# Mutating a minibinder against alkylmercury lyase

This site on alkylmercury lyase from Mycobacteriaceae is built mostly from loops. A binder has to satisfy exposed backbone groups, cover scattered nonpolar side chains and accommodate nearby charges, all on one irregular surface. Here the binder is a 71-residue miniprotein. All structures and binding effects are computed, not measured, and may be mistaken.

Target sequence: MTSPARYAHHWHMRVEIVYVEGCPNWREAGAHLGAAAAGLVDVEITYRRVATDDEAAALSFAGSPTILVDGIDAFDDAVPAMELACRLYQTDAGLMGLPTVTQLAEALRRRLPID

Starting binder: RRELDPAFYERYRDLYMSAILPDGRTGTLRPVRRLADGSVQLRLTDPDGREQDATLPFADDAEVRSRFRPQ

Backbone model:
């Protein structure tokens, strides 16, 4: 019986939903993210509420909800926001208050380790 | 597209909220109508004065009143 001399590299993806209480979108964004992460292993999804500008400034906040993959916004075109406000996402169904399952799935796949 | 509540606009047309556009600029949202799936269609006015539709999920009218402010 032979064991490998090394393990596969340990990796995990930490996804944070950063939200403000004033925007109602974060629970549905969580459902979309859960569906988008289905079939991926080692994805941890957490929630972080921000209530102050200082809290938002300590994170890569771009409006609520912001989806951070290992601390970096899931969307390459994100712009830091100074205002605790709802974030609009461009989708194939128009402007929405959260990304689609398909958009999130693509964003997560772009962050998977290569090889 | 079917409207769930025809009086919705008259009730809330003077309410506004700020929103962050995909390009990072700030626009203004106003409620327009509640859709049959329970979501709310909104009118976005961007900094250039252009208007387009947006959609946010609100559970009920109390949530709309709590998220928007009078102007």

In the starting model, binder Ile20 on strand 1 makes backbone hydrogen bonds with target Cys86 and Leu88, while binder Thr55 on strand 4 does so with target Leu95 and Gly97. The following loop and helix 2 cover the area around target Pro24. Each design is made from the baseline, the best design so far, and compared with it. Mutations always refer to the binder.

## L56F + P57L

After L56F + P57L, the binder is predicted to bind more tightly. On strand 4, Leu56 touches only target Gly97, whereas Phe56 also reaches Pro24, Asn25, Cys86, Leu88 and Met96. Binder Pro57 rests against target Asn25 and Leu98; Leu57 meets target Glu28 and makes a backbone hydrogen bond to Asn25, plausibly using the amide hydrogen that proline lacks. Binder Leu29 loses target Leu88. Either mutation could supply the gain, and both enter the baseline.

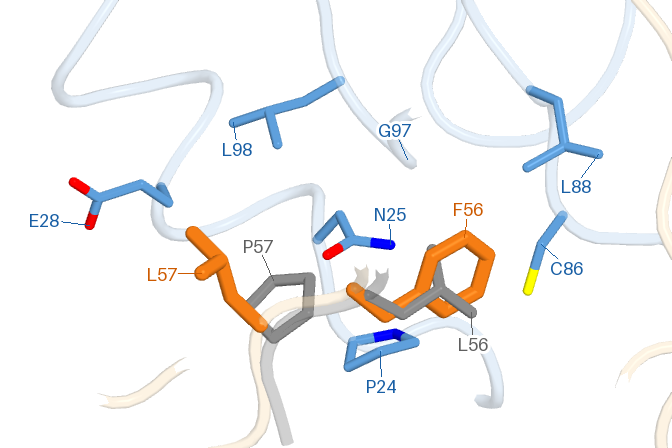
L56F + P57L near target Pro24, Asn25, Glu28 and Leu88, with old side chains gray, new ones orange and target residues blue. Dashes in these pictures mark polar contacts in a single prediction; only those that persist from model to model count as bonds in the text.

## G24A + F56Y

G24A + F56Y seems to hurt predicted binding badly. The model finds no reliable placement for the binder, so the new contacts are unknown. Binder Gly24, on strand 2, only grazes target Val79 and may need glycine's backbone freedom. Alternatively, the tyrosine hydroxyl may fit poorly where Phe56 packs. Neither mutation is kept.

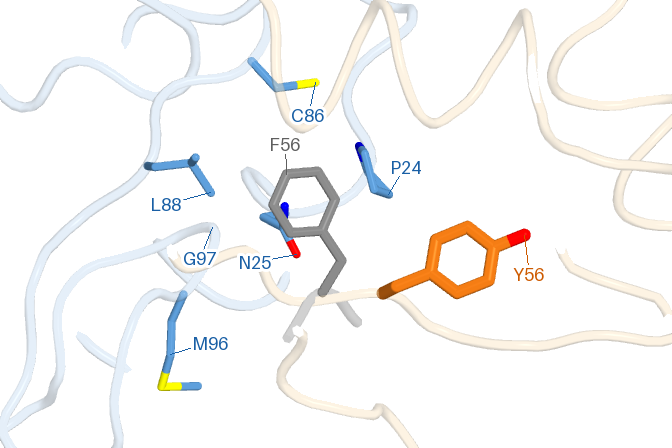
F56Y laid onto the earlier pose, among target Pro24, Asn25, Cys86 and Leu88.

## G24I + Q52M

Once G24I + Q52M is made, the modelled interaction is severely undermined. Isoleucine puts a branched side chain where glycine skims target Val79, and methionine removes the amide of binder Gln52, which lies against target Leu95. With no dependable bound structure, the cause stays open. The baseline stands.

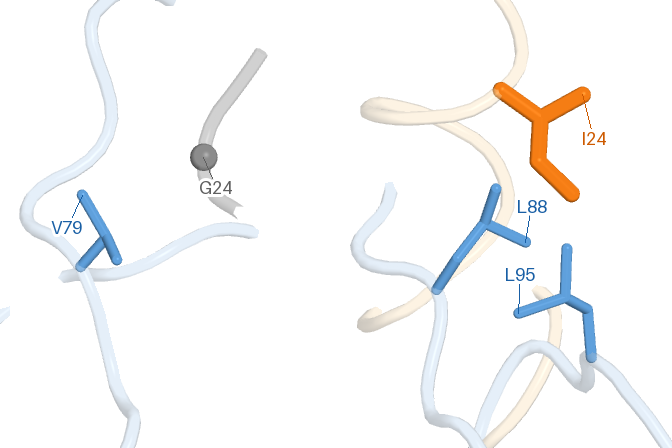
G24I overlaid on the earlier pose, with target Val79, Leu88 and Leu95.

## G24R + R67F

The G24R + R67F design is predicted to bind more loosely than the baseline. Binder Arg24 gains a salt bridge to target Asp76 but approaches the like charge of target Arg87. On helix 2, Phe67 removes a positive charge near target Arg27 and extends its packing from target Gly22 to Cys23 and Pro24. Losing glycine or adding repulsion may outweigh these gains, and the pair is dropped.

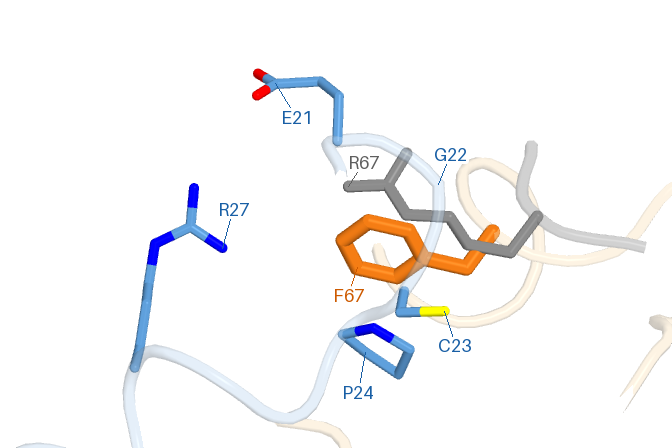
R67F beside target Glu21, Gly22, Cys23, Pro24 and Arg27.

## R67H

After R67H, the binder is expected to match the baseline in affinity. Arginine touches target Gly22 and sits near Arg27. Histidine avoids that pairing of charges, hydrogen-bonds to the Gly22 backbone and lies along target Gly22, Cys23 and Pro24. The added contacts bring no clear benefit, so binder Arg67 stays.

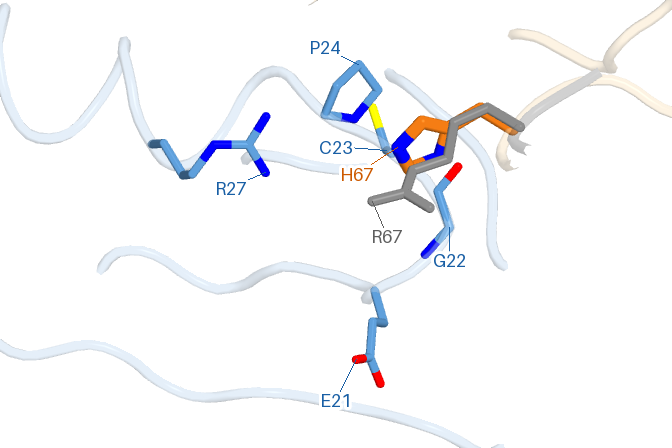
R67H with target Gly22, Cys23, Pro24 and Arg27.

## A19E + L44N

After A19E + L44N, predicted binding is far looser. In the baseline, binder Ala19 on strand 1 and Leu44 on strand 3 both touch target Leu88; the mutant cannot be placed with confidence. Burying a carboxylate beside that leucine would probably be costly, although the shorter, polar Asn44 may contribute. Both mutations are discarded.

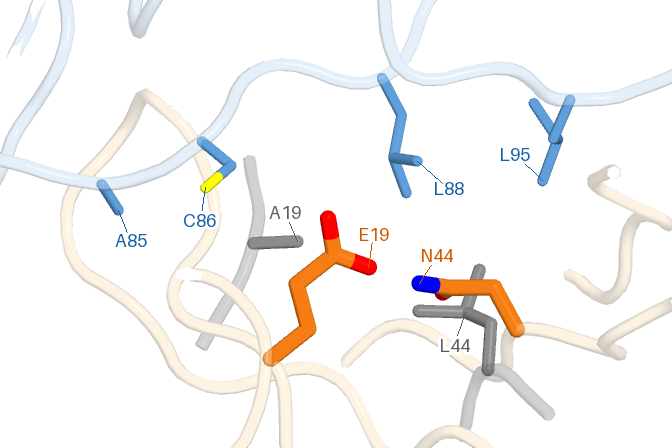
A19E + L44N superimposed on the earlier pose, near target Ala85, Cys86, Leu88 and Leu95.

## S18V + A54F

S18V + A54F appears to hurt binding in the model. Binder Ser18 hardly reaches the target, while Val18 contacts target Glu83 and Ala85 and pairs with the Cys86 backbone. Binder Phe54 keeps alanine's contact with target Leu95 and adds Leu88. However, binder Thr55 loses its backbone bonds to target Leu95 and Gly97, and binder Leu57 its bond to Asn25. The ring may be wedging strand 4 away, though it is not tested alone. The baseline is unchanged.

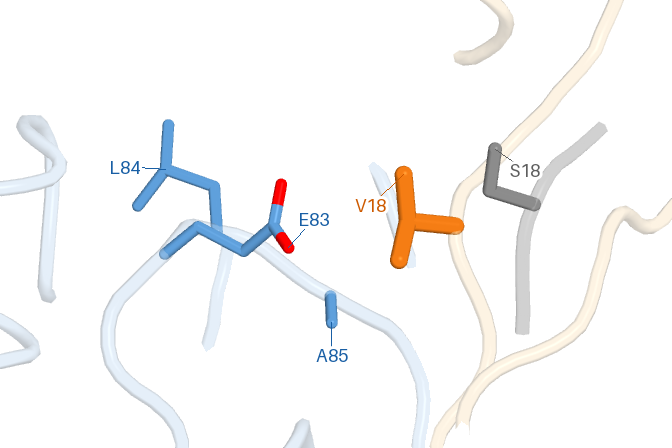
S18V next to target Glu83, Leu84 and Ala85.

## I20W

Once I20W is made, the predicted interaction is weakened. Isoleucine sits against target Ala81 and Ala85. Tryptophan keeps Ala81 and the backbone pairing, trades Ala85 for target Ala62 and Pro80, and hydrogen-bonds to the backbone of target Val79. Binder Pro22 also loses target Leu95, suggesting that the indole fits at some cost to its neighbors. Ile20 is retained.

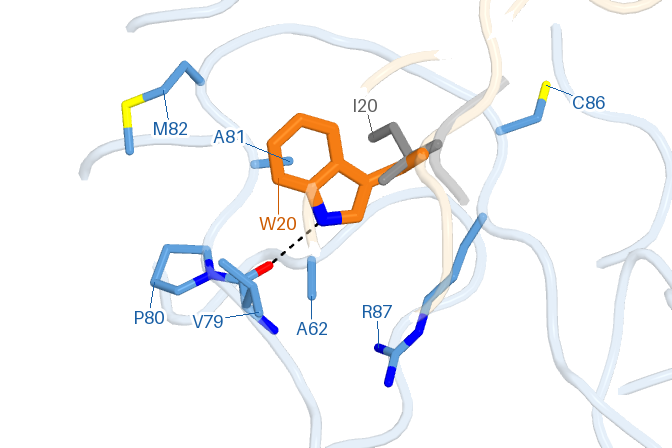
I20W among target Ala62, Val79, Pro80 and Ala81.

## A19G + L44K

The A19G + L44K design is computed to bind much more loosely than the baseline. Without its methyl group, binder position 19 loses target Leu88 and only brushes Cys86. Binder Lys44 still touches Leu88, but brings a charge to a nonpolar patch, a plausible penalty. New contacts from binder Ser18 to target Ala85 and Cys86, and from binder Leu21 to target Leu95, do not compensate. Neither mutation is carried forward.

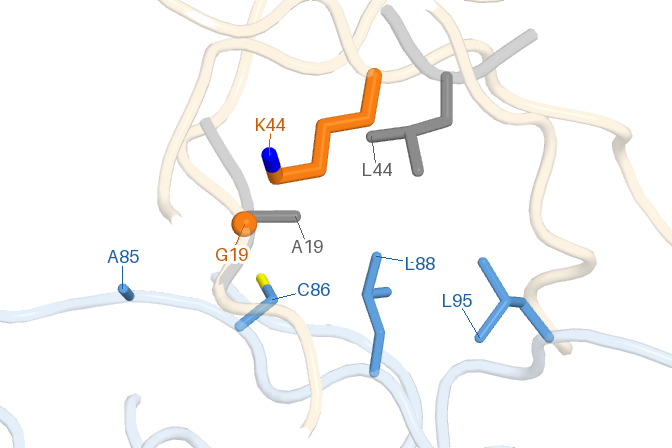
A19G + L44K facing target Ala85, Cys86, Leu88 and Leu95.

## F68M

After F68M, the binder is expected to gain affinity over the baseline. Neither phenylalanine nor methionine at this loop position makes a lasting contact with the target, so the contacts do not explain the result. Met68 joins the baseline.

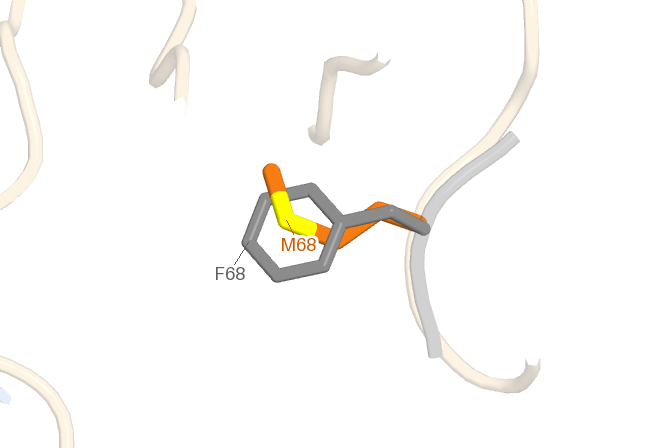
F68M, with no target residue close enough to draw.

## P22L + F58M

P22L + F58M seems to damage predicted binding severely, and no trustworthy bound arrangement emerges. In the baseline, binder Pro22 covers target Leu88 and Leu95, and binder Phe58 rests on target Pro24. Replacing both rings with flexible side chains may loosen separate parts of the interface at once. The pair is set aside.

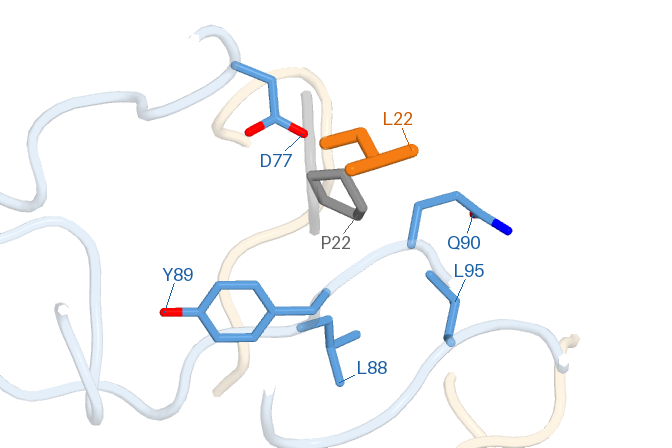
P22L near target Leu88, Tyr89, Gln90 and Leu95.

## F56L

Once F56L is made, the modelled interaction stays about as strong as in the baseline. Binder Phe56 touches target Pro24, Cys86, Leu88 and Gly97; leucine keeps only Pro24, while binder Thr55 picks up target Met96. This reversion hints that P57L mattered more in the first design, although the background now includes Met68. Phe56 stays.

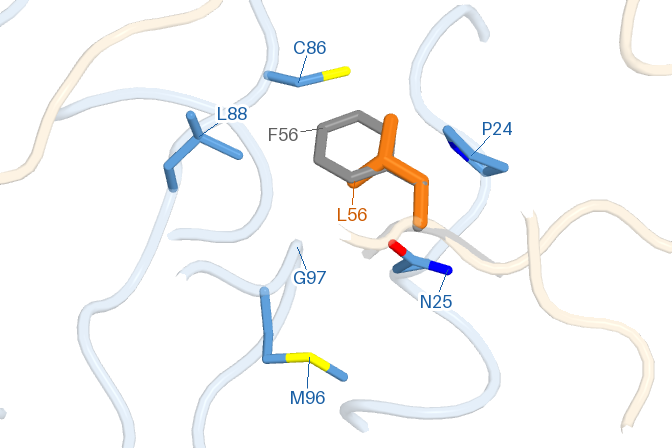
F56L among target Pro24, Cys86, Leu88 and Gly97.

## S18A + A19G

The S18A + A19G design is predicted to be on par with the baseline. Binder Gly19 gives up most of alanine's contact with target Leu88, but binder Leu29 now reaches that residue. Binder Ala18 forms a backbone bond with target Cys86, which serine only grazes. Glycine is tolerable here, which points toward Lys44 as the larger problem in A19G + L44K, unless Ala18 is compensating. The baseline is kept.

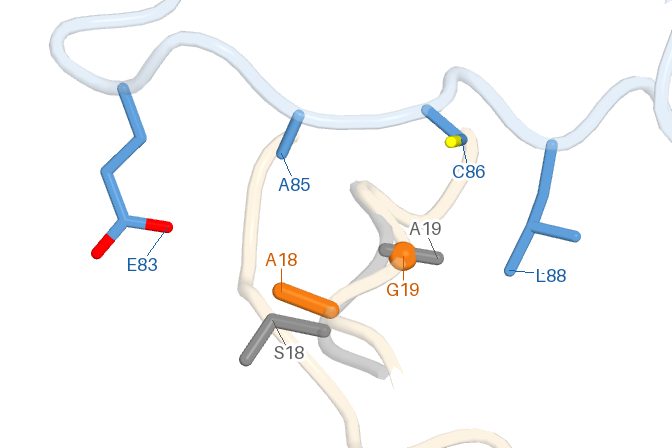
S18A + A19G alongside target Glu83, Ala85, Cys86 and Leu88.

## Y16H + L57M

After Y16H + L57M, the binder shows a predicted gain in affinity. Loop position 16 has no persistent target contact before or after. Binder Met57, like leucine, makes a backbone bond to target Asn25 and lies against Glu28 and Leu98. Binder Glu63 gains contact with target Pro24, but that small difference does not reveal which mutation helps. Both enter the baseline.

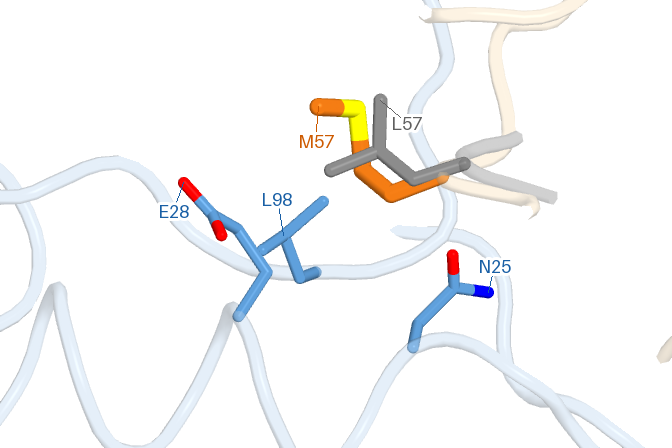
L57M beside target Asn25, Glu28 and Leu98.

## L44Q

After L44Q, the binder is predicted to bind much as before. The side chain moves from target Leu88 to Leu95. Binder Leu21 and Phe56 also lose Leu88, while binder Pro22 gains target Gln90. Position 44 therefore seems able to accept a neutral polar residue of this length. The baseline keeps Leu44.

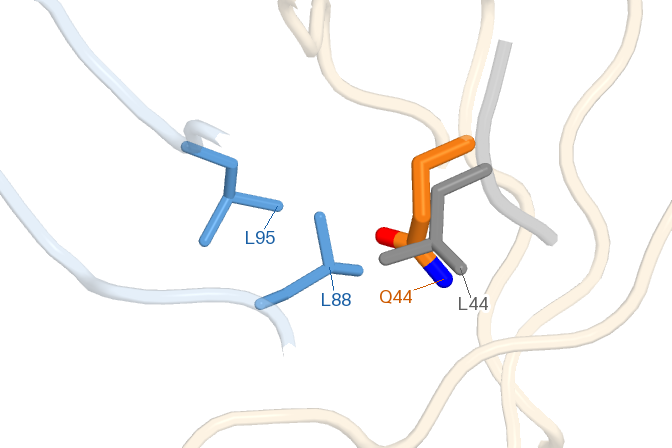
L44Q with target Leu88 and Leu95.

## F56I + F58K

F56I + F58K appears to hurt modelled binding greatly. Binder Ile56 makes a backbone bond to target Asn25 but loses the ring's packing on Pro24, Asn25, Cys86, Leu88 and Gly97. Binder Lys58 lets go of target Pro24, and binder Gln52 and Ala54 lose target Leu95. Despite new strand 1 contacts with target Cys86, the strand 4 side seems to loosen. Neither mutation is adopted.

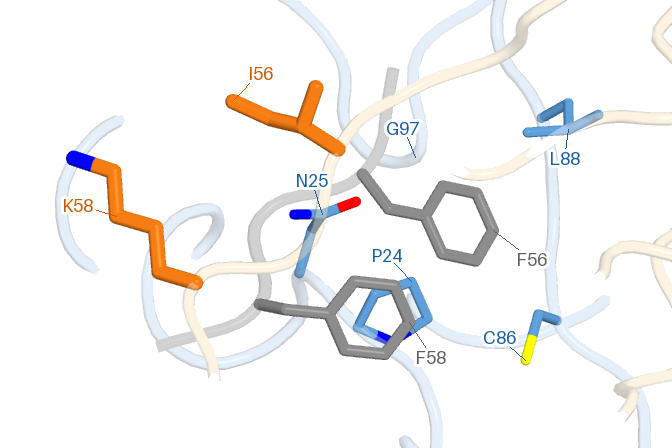
F56I + F58K near target Pro24, Asn25, Cys86, Leu88 and Gly97.

## F58M

Once F58M is made, the computed interaction is undermined. Methionine scarcely reaches target Pro24, where phenylalanine packs, probably because a flat aromatic face suits the proline ring better. Binder Leu21, Phe56 and Met57 also lose target Leu88, Asn25 and Glu28, respectively. The loss is milder than with P22L + F58M, suggesting that P22L carries its own cost, though the baselines differ. Phe58 stays.

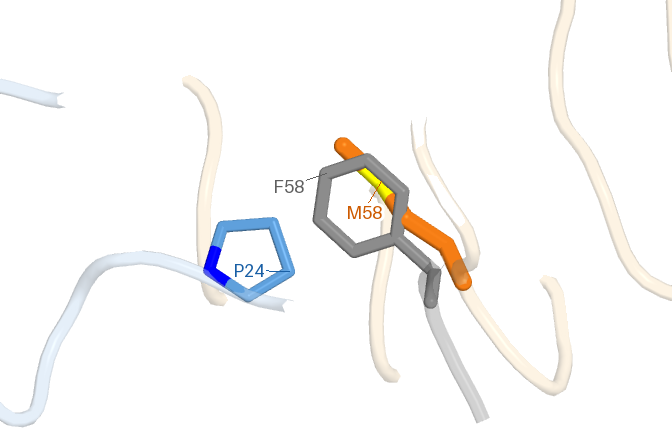
F58M beside target Pro24.

## The resulting binder and what the site favors

The best design overall comes from the Y16H + L57M step. It carries Y16H + L56F + P57M + F68M relative to the start, is predicted to bind far better, and has a confidently modelled interface.

Final binder: RRELDPAFYERYRDLHMSAILPDGRTGTLRPVRRLADGSVQLRLTDPDGREQDATFMFADDAEVRSRMRPQ

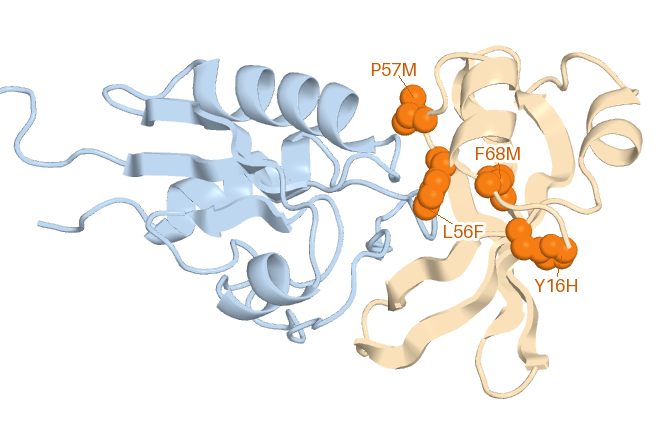
The whole final complex, with the target pale blue, the binder pale orange and side chains that differ from the start as orange spheres.

The predictions favor backbone hydrogen bonds surrounded by nonpolar packing. Binder Ile20 pairs with target Cys86 and Leu88, Thr55 with target Leu95 and Gly97, and position 57 with target Asn25, a bond seen with leucine or methionine but not proline. Around target Leu88 and Leu95, the favored binder has compact side chains at Ala19, Pro22 and Ala54, with leucine or glutamine at 44. Target Pro24 is best served by phenylalanine at binder position 58, with phenylalanine or leucine at 56. Position 67 accepts arginine or histidine, and Met68 is favored for reasons the contacts do not show.

The predictions argue directly against tryptophan at binder position 20 and methionine at 58. Charges at 19 or 44, bulk at 54, tyrosine or isoleucine at 56, lysine at 58, and replacements for Pro22 or Gly24 also look risky, though each appears only in a double mutant. Added contacts alone do not ensure tighter predicted binding, especially when existing backbone bonds are lost.